Antibody variants against a DUF5615 domain-containing protein

The target was a DUF5615 domain-containing protein from Pseudomonadota: MTESSRPAWLLDENFPEPAVAHLRASGWDVLAISDTHAALDDADVLSLALDEHRWLATFDRDFGDLIFHQKLPPPPLTLLLRVTSYGPEEPAQWIEQLFDQGQLHLGCFHIFDGRTVRRRPQVRVLG

The starting antibody Fv was: VH: EVQLVQSGAEVKKPGASVKVSCKASGYTFTSHPMHWVRQAPGQGLEWIGFIKPSNGHATYRRKFQGRVTMTADTSTSTVYMELSSLRSEDTAVYYCARVNEGSKRPSLDYWGQGTLVTVSS VL: DVQVTQSPSSLSASVGDRVTITCRSSQSPLSKYSKRYASWYLHKPGKAPQLLIYETSKLASGVPDRFSGSGSGTDFTLTISSLQPEDFATYYCQQIDVIFLTFGQGTKVEIK

Predicted complex (target, then binder):
């Protein structure tokens, strides 16, 4: 039995409900913005991910600008899914595959295009 | 007409558990998160957490994590809040409250009548 | 956790008076990056709380226009322009730290 701990995730409001359910059924600790009655700005989503120590998964390209150009404090890890056509459970399957393959590195911003993942270090906010 | 009707008052001993019910009517039960808030005697309001009835997922304030469990039964349009390992400081009126429709941030527009839970030795 | 403090804790007023209640939250490390909102509730003993104001300044359904809300950042205000007999109650502000709700300690408005 593997002793490795799984990260907790924050999924932005664009995640399909079947993908959220898939991750929860697989035992992941998931906070989904779609479960709230809140229309959060991307800055709110970042602050929540950081405050809750959650890895952020999103379809929204604007998070790159917020982290790298506007210098907002990043979450422990960011995963941008840059894929426009997919089945309703595919985002969950990608998260599991990327994690199981060791492709998700703490402190990095990741871009997954459906085939490959690119990553770059995030700017760390020191308190 | 939106209504939230809660179960009756409870008297419990320290270390016990209590389960309070909140039956909803007059709206689409699965479309709105349900929140729980309490008020101890002489104190202000204290938020506990919420549940999304459509999928049963709950989020709790850290203070209550590990002692509170929220559940929903969509067939009866009822949410439940169970608080375990009761202490005297858990004596309070417990309210369920619905999230305000059309608000950008959670606010609570309809409230149950409250359930007094008394914890005494 | 964000702490929310109302001022004053209590006040005495007469019918017709203008009443102002303030609500301030502690600043989280990330609060300057996130927009904050406040809601206001009226609470009478033996009754459920009643929503007055949401999203800082929007009146809830059926709430008279003598109630108004304003503010931004960590500082918010409820104003009652002309106090009526039914307005003697305890008022709570609720600030929202993204998805977590925190209530102030309350402001009791009593008849002078």
């Amino acid at each position: 039995m593997t002793e490795s701990s799984r990260p907790a995730w924050l999924l932005d409001e664009n995640f399909p409900e079947p993908a959220v359910a898939h991750l929860r059924a697989s035992g992941w600790d998931v906070l989904a913005i779609s479960d709230t009655h809140a229309a959060l700005d991307d800055a709110d989503v970042l602050s929540l991910a950081l405050d809750e120590h959650r890895w952020l998964a999103t379809f929204d390209r604007d998070f790159g600008d917020l982290i790298f150009h506007q210098k907002l404090p990043p979450p422990p890890l960011t995963l941008l899914l840059r894929v426009t056509s997919y089945g309703p459970e595919e985002p969950a399957q990608w998260i599991e595959q990327l994690f199981d393959q060791g492709q998700l590195h703490l402190g990095c911003f990741h871009i997954f295009d459906g085939r490959t993942v690119r990553r770059r270090p995030q700017v760390r906010v020191l308190g | 007409e939106v209504q939230l009707v809660q179960s009756g008052a409870e008297v419990k001993k320290p270390g016990a558990s209590v389960k309070v019910s909140c039956k909803a009517s007059g709206y689409t039960f699965t479309s709105h998160p349900m929140h729980w808030v309490r008020q101890a005697p002489g104190q202000g309001l204290e938020w506990i957490g919420f549940i999304k009835p459509s999928n049963g997922h709950a989020t709790y304030r850290r203070k209550f994590q590990g002692r509170v469990t929220m559940t929903a039964d969509t067939s009866t349009s009822t949410v439940y809040m169970e608080l375990s390992s009761l202490r005297s400081e858990d004596t309070a009126v417990y309210y369920c409250a619905r999230v305000n429709e059309g608000s950008k941030r959670p606010s609570l527009d309809y409230w149950g009548q409250g359930t007094l839970v008394t914890v005494s030795s | 956790d964000v702490q929310v403090t109302q001022s004053p804790s209590s006040l005495s007023a007469s019918v017709g008076d203008r009443v102002t209640i303030t609500c301030r939250s502690s600043q989280s490390p990330l609060s300057k990056y996130s927009k904050r909102y406040a809601s206001w509730y009226l609470h009478k003993p033996g009754k459920a709380p009643q929503l007055l104001i949401y999203e800082t300044s929007k009146l809830a359904s059926g709430v008279p226009d003598r109630f108004s809300g304003s503010g931004s950042g960590t500082d918010f205000t409820l104003t009652i322009s002309s106090l009526q007999p039914e307005d003697f109650a305890t008022y709570y502000c609720q600030q929202i730290d993204v998805i977590f709700l925190t209530f102030g300690q309350g402001t009791k408005v009593e008849i002078k």

All structures and effects on binding were predicted by computation, and none was measured.

The first candidate carried heavy H57→E (numbering is sequential along each chain), replacing a CDR-H2 histidine that lay against target R24. Predicted affinity was lower than for the starting design, which remained the baseline. No reliable pose emerged, but the result suggested that an opposite charge could not make up for a ring resting on the arginine.

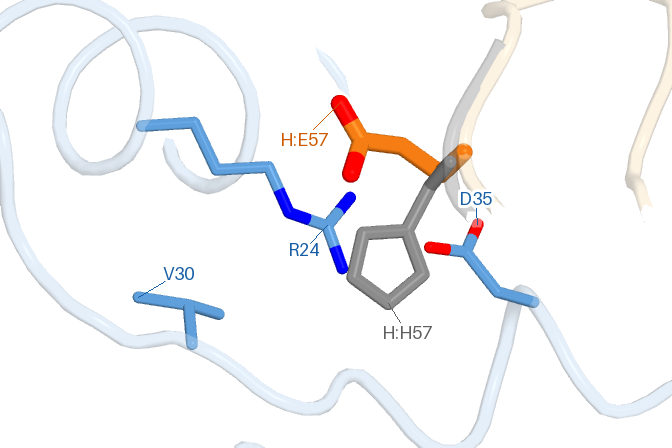
Heavy H57→E near target R24, V30 and D35, with the old side chain gray, the new one orange and target residues blue. Throughout, dashed lines are the polar contacts of just the one model drawn; only those that persist from model to model count as bonds in the text.

Heavy N55→L altered a CDR-H2 asparagine that hydrogen-bonded to target D35. This candidate was predicted to bind more weakly. Its placement was uncertain, although a leucine side chain cannot donate a hydrogen bond, which probably contributed.

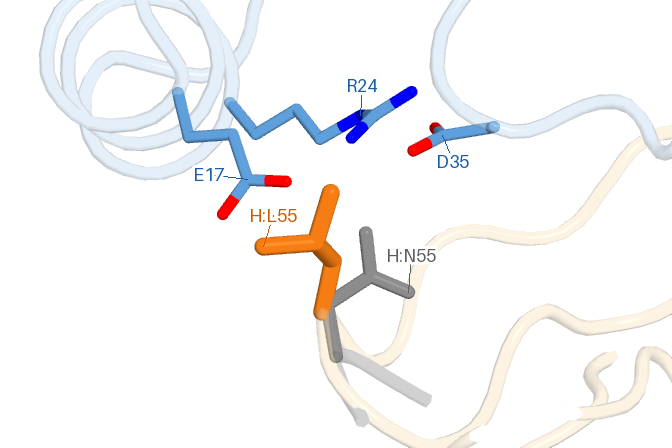
Heavy N55→L beside target E17, R24 and D35.

Heavy H57→Q put a neutral amide in place of the ring touching target R24. It scored below the baseline and gave no dependable pose. Since glutamate and glutamine both fell short, the shape of histidine seemed to matter more than the charge of its replacement.

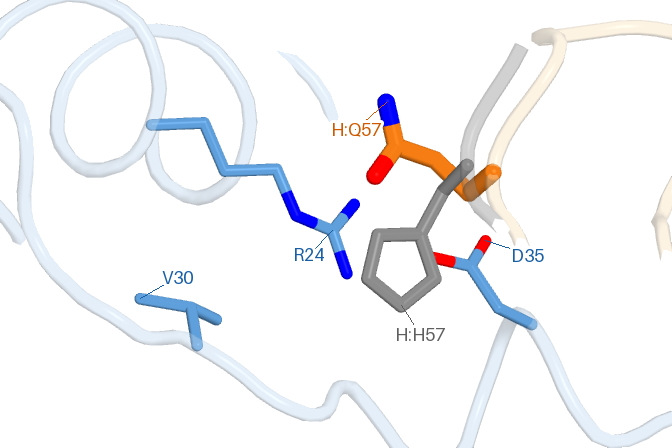
Heavy H57→Q with target R24, V30 and D35.

In heavy F50→I, the original CDR-H2 phenylalanine only grazed target D35 and T36. The substitution was predicted to diminish binding. New contacts could not be assigned, and the faint original ones did little to explain the loss.

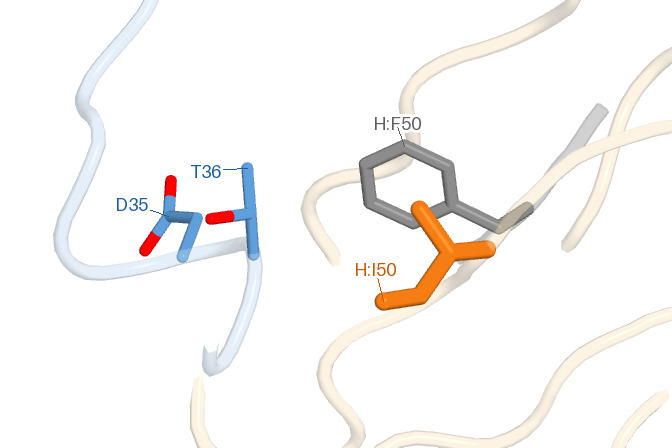
Heavy F50→I next to target D35 and T36.

Light F100→D replaced a CDR-L3 ring that rested on target L48 and E52. Predicted binding was weaker, and the complex could not be modelled with confidence. Aspartate presumably gave up nonpolar contact with the leucine while bringing a negative charge toward the glutamate.

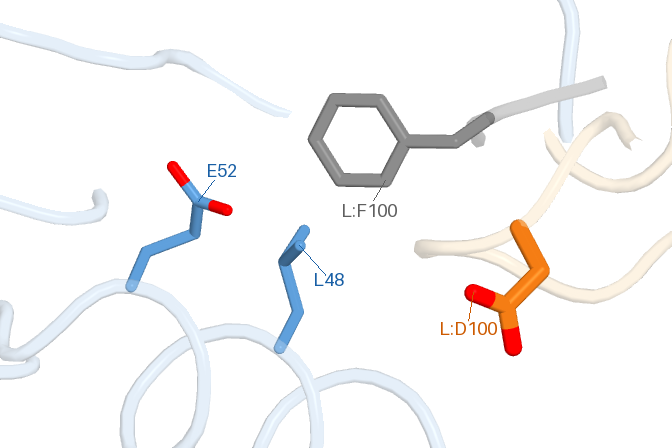
Light F100→D, overlaid on the baseline pose, near target L48 and E52.

Heavy N55→M exchanged the amide bonded to target D35 for a flexible, nonpolar side chain. The candidate scored below the baseline, without a trustworthy pose. As with leucine, loss of the short polar partner for that aspartate was a likely cause.

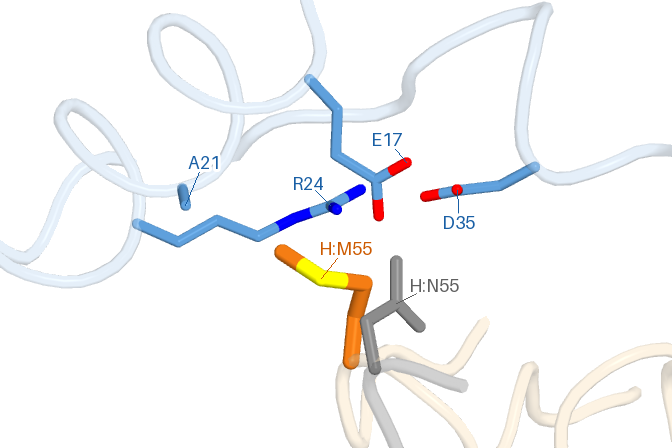
Heavy N55→M among target E17, A21, R24 and D35.

The next candidate combined heavy K52→R/light I99→R. The CDR-H2 lysine had formed a salt bridge with target D35 and a hydrogen bond to the backbone of target S34, while the CDR-L3 isoleucine nestled against target L31, T36 and L48. Predicted affinity was lower, and the binding geometry was unresolved. A charge may have been unwelcome in the largely nonpolar patch around the isoleucine, but the two effects could not be separated.

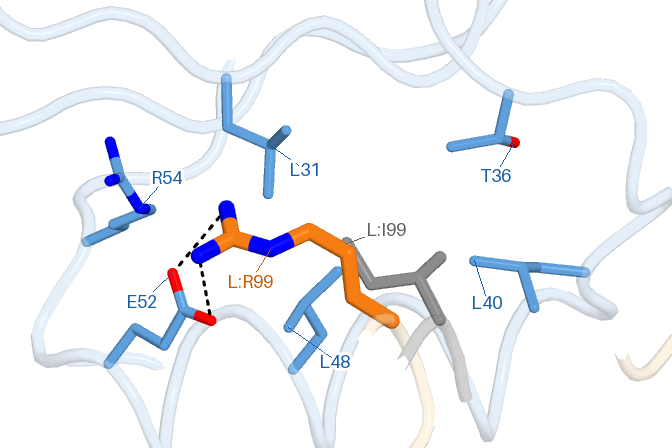
Light I99→R with target L31, T36, L40 and L48.

Light L30→M changed a CDR-L1 leucine in contact with target S47, L50 and P73. This candidate was predicted to bind more tightly and became the baseline. Methionine still touched target S47 and P73 but no longer L50, so the contacts did not account for the gain. Its unbranched chain may simply have fitted more easily.

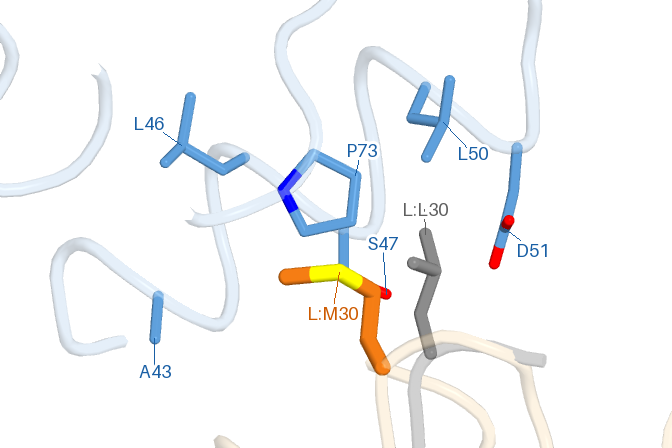
Light L30→M beside target S47, L50 and P73.

Heavy S31→Y/N55→K altered both a CDR-H1 serine that brushed target H37 and the asparagine bonded to target D35. Predicted binding was much weaker, and no credible pose was found. Lysine might have been expected to suit an aspartate, yet its length could have spoiled the fit. The bulky tyrosine could equally have been responsible.

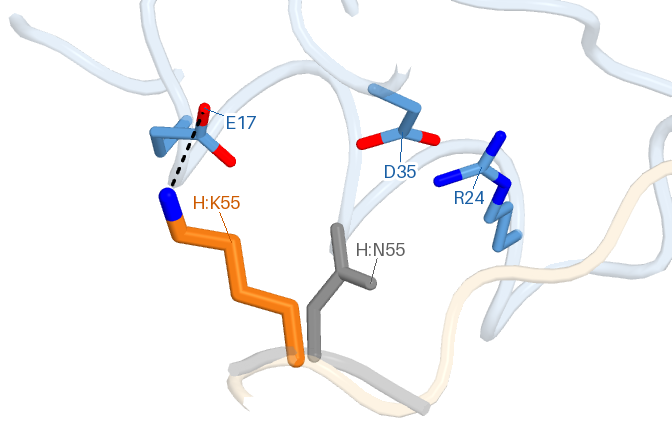
Heavy N55→K near target E17, R24 and D35.

Light V98→R replaced a CDR-L3 valine that sat against target L40, D44 and L48. It was predicted to boost binding greatly and was carried forward. The arginine lay along target D44, hydrogen-bonded to both the side chain and backbone of target S47, and formed a salt bridge with target D51. A long, positive hydrogen-bond donor appeared well matched to this acidic helix, particularly as light D97 had placed a like charge near target D51 in the starting design. Elsewhere, heavy R105 left target L40 and moved its salt bridge from target D44 to D41. The backbone of light K35 also bonded to target D41, and light M30 lost touch with target P73.

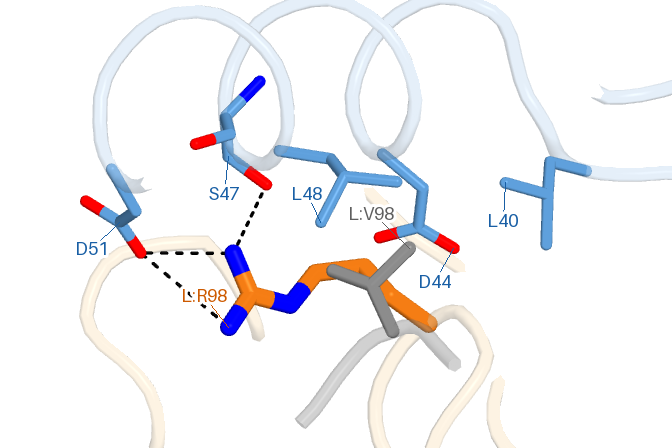
Light V98→R with target L40, D44, S47, L48 and D51.

Heavy R105→E reversed the charge of the CDR-H3 residue that paired with target D41 and hydrogen-bonded to the backbone of target A39. Predicted affinity was lower than for the new baseline. Glutamate made neither interaction and only skimmed target H37, and the bond from light K35 to target D41 disappeared. Gains elsewhere, including a hydrogen bond from heavy R62 to the backbone of target D51, evidently did not compensate. An acid was probably ill suited to this aspartate-rich region.

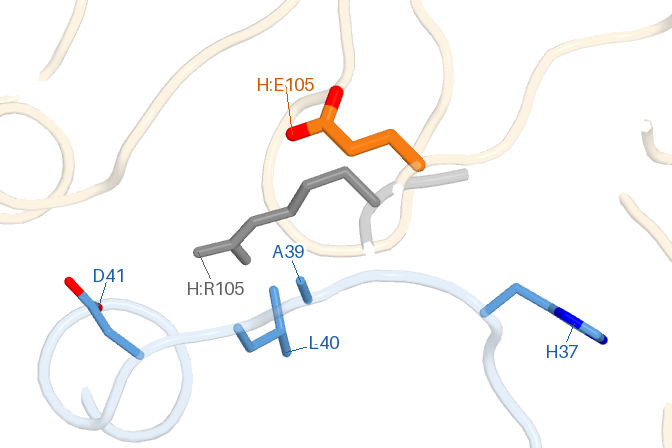
Heavy R105→E near target H37, A39, L40 and D41.

Heavy V99→N/R105→M changed two CDR-H3 residues, a valine with no persistent target contact and the same arginine that engaged target A39 and D41. The pair scored above the baseline and replaced it. Methionine settled against target A38 and A39, while asparagine made only glancing contact with target H37. Nearby, heavy E101 now leaned on that histidine and hydrogen-bonded to it. A nonpolar chain plausibly suited the two alanines, and asparagine may have adjusted the loop, but neither substitution could be credited alone.

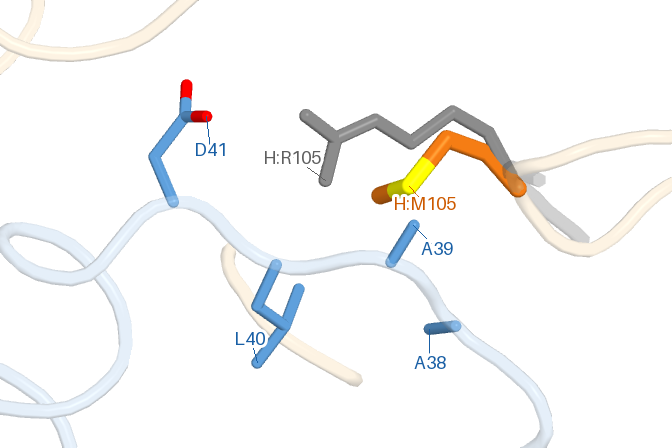
Heavy R105→M beside target A38, A39, L40 and D41.

Heavy F50→D/light I99→P removed a ring that by now rested on target D35 and T36, together with the isoleucine touching target L31, T36 and L48. This candidate was predicted to bind far more weakly and could not be placed reliably. Repulsion from target D35, lost nonpolar contact and distortion of CDR-L3 by proline were all possible contributors.

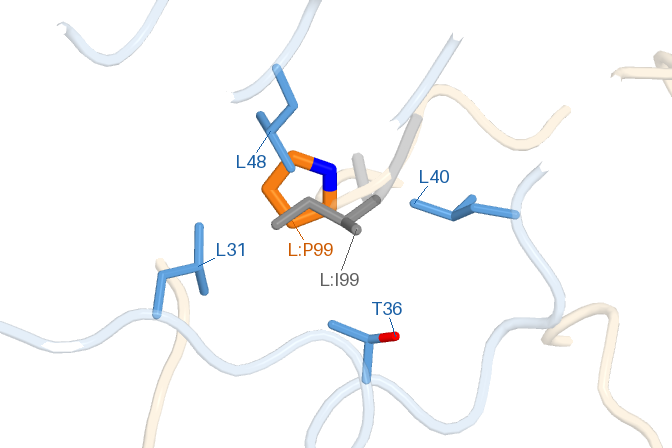
Light I99→P, superimposed on the baseline pose, with target L31, T36, L40 and L48.

Heavy P33→Y enlarged a CDR-H1 residue that lay against target H37. The substitution was predicted to diminish binding, even though tyrosine touched target D35, T36 and H37 and hydrogen-bonded to the backbone of the first two. Other contacts also appeared, but heavy K104 lost its backbone bond to target A39, heavy M105 left target A38, and heavy F50 left target D35. The large ring may have made its contacts at the expense of its neighbours.

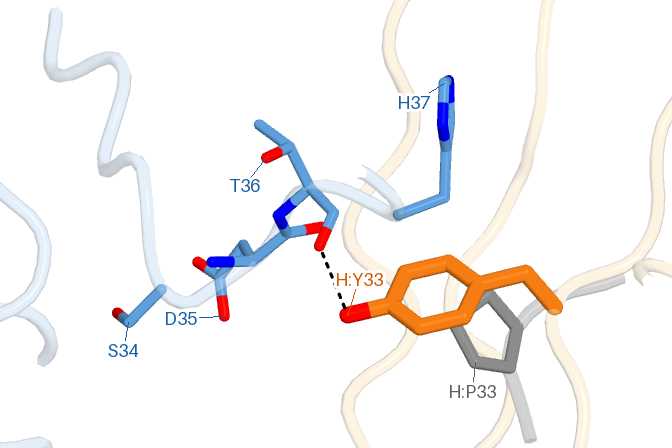
Heavy P33→Y along target S34, D35, T36 and H37.

Light K35→R exchanged one basic residue for another at a CDR-L1 position whose backbone bonded to target D41. Predicted affinity was essentially unchanged, and the baseline was kept. The bond persisted, although light S34 lost contact with target D41. An interaction made through the backbone was presumably insensitive to so conservative a change.

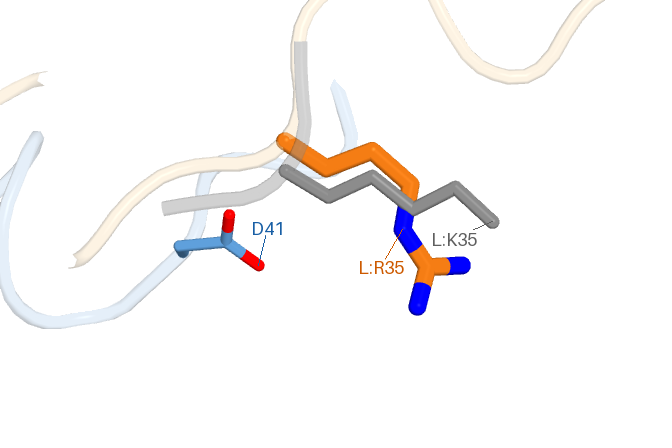
Light K35→R next to target D41.

Light S34→H replaced the adjacent serine, which touched target D41 and hydrogen-bonded to target D44. Predicted binding was weaker. Histidine preserved both interactions, and light R98 gained contact with target L40, but light Y33 parted from target L72 and heavy K52 lost a salt bridge with target E17. Accommodating the larger side chain may have shifted the wider interface.

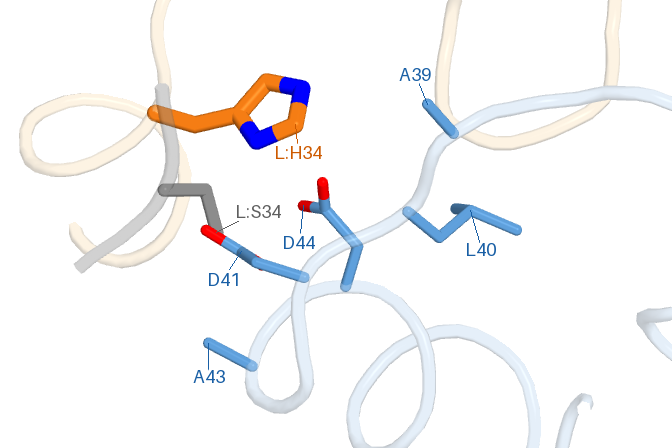
Light S34→H near target D41, A43 and D44.

Heavy N55→D turned the amide bonded to target D35 into a carboxylate of nearly the same shape. The candidate scored below the baseline. The hydrogen bond gave way to two negative charges in close proximity. Together with the other variants at this position, this pointed to a preference for a short, neutral hydrogen-bond donor.

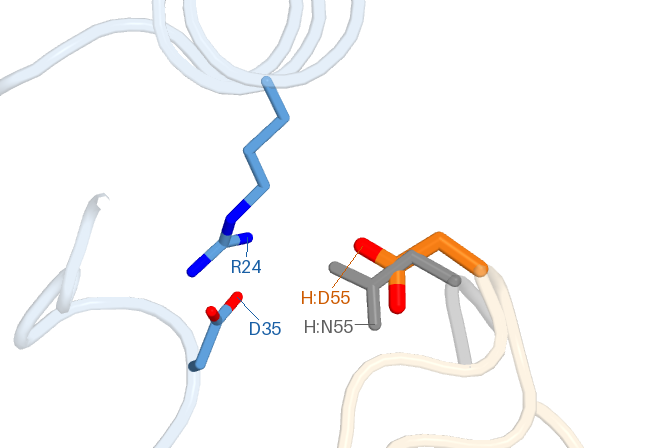
Heavy N55→D beside target R24 and D35.

The best design overall carried light L30→M/V98→R and heavy V99→N/R105→M. Its interface was modelled with confidence, and its predicted affinity was far higher than that of the starting design. Its sequence was: VH: EVQLVQSGAEVKKPGASVKVSCKASGYTFTSHPMHWVRQAPGQGLEWIGFIKPSNGHATYRRKFQGRVTMTADTSTSTVYMELSSLRSEDTAVYYCARNNEGSKMPSLDYWGQGTLVTVSS VL: DVQVTQSPSSLSASVGDRVTITCRSSQSPMSKYSKRYASWYLHKPGKAPQLLIYETSKLASGVPDRFSGSGSGTDFTLTISSLQPEDFATYYCQQIDRIFLTFGQGTKVEIK

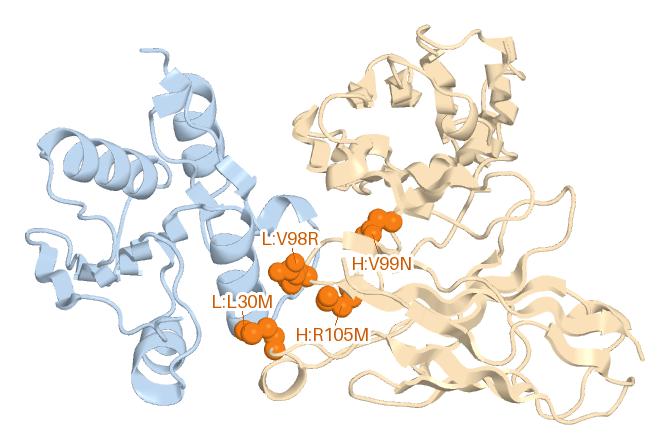
The whole final complex, with the target pale blue, the binder pale orange and side chains that differ from the start shown as orange spheres.

Taken together, the predictions favored a binder that met the target's acidic residues with well-placed donors and positive charges, while covering the nonpolar patches between them. The clearest preference was for arginine at light 98, reaching target S47 and D51. On the same helix, a small serine at light 34 and an arginine at light 36 engaged target D44, and methionine was preferred to leucine at light 30. Hydrophobic side chains at light 99 and 100 covered target L48. Around target R24 and D35, the preferred residues were phenylalanine at heavy 50, asparagine at heavy 55 and histidine at heavy 57, accompanied by salt bridges from heavy K52. The target loop from H37 to A39 was best served by a compact proline at heavy 33, hydrogen bonds from heavy E101 and the heavy K104 backbone, and methionine at heavy 105 in combination with asparagine at heavy 99.

The predictions disfavored acids at heavy 55, 57 and 105 and at light 100, nonpolar replacements at heavy 55, and bulky rings at heavy 33 and light 34. Arginine and proline at light 99 also appeared unfavorable, although each was examined only alongside another substitution.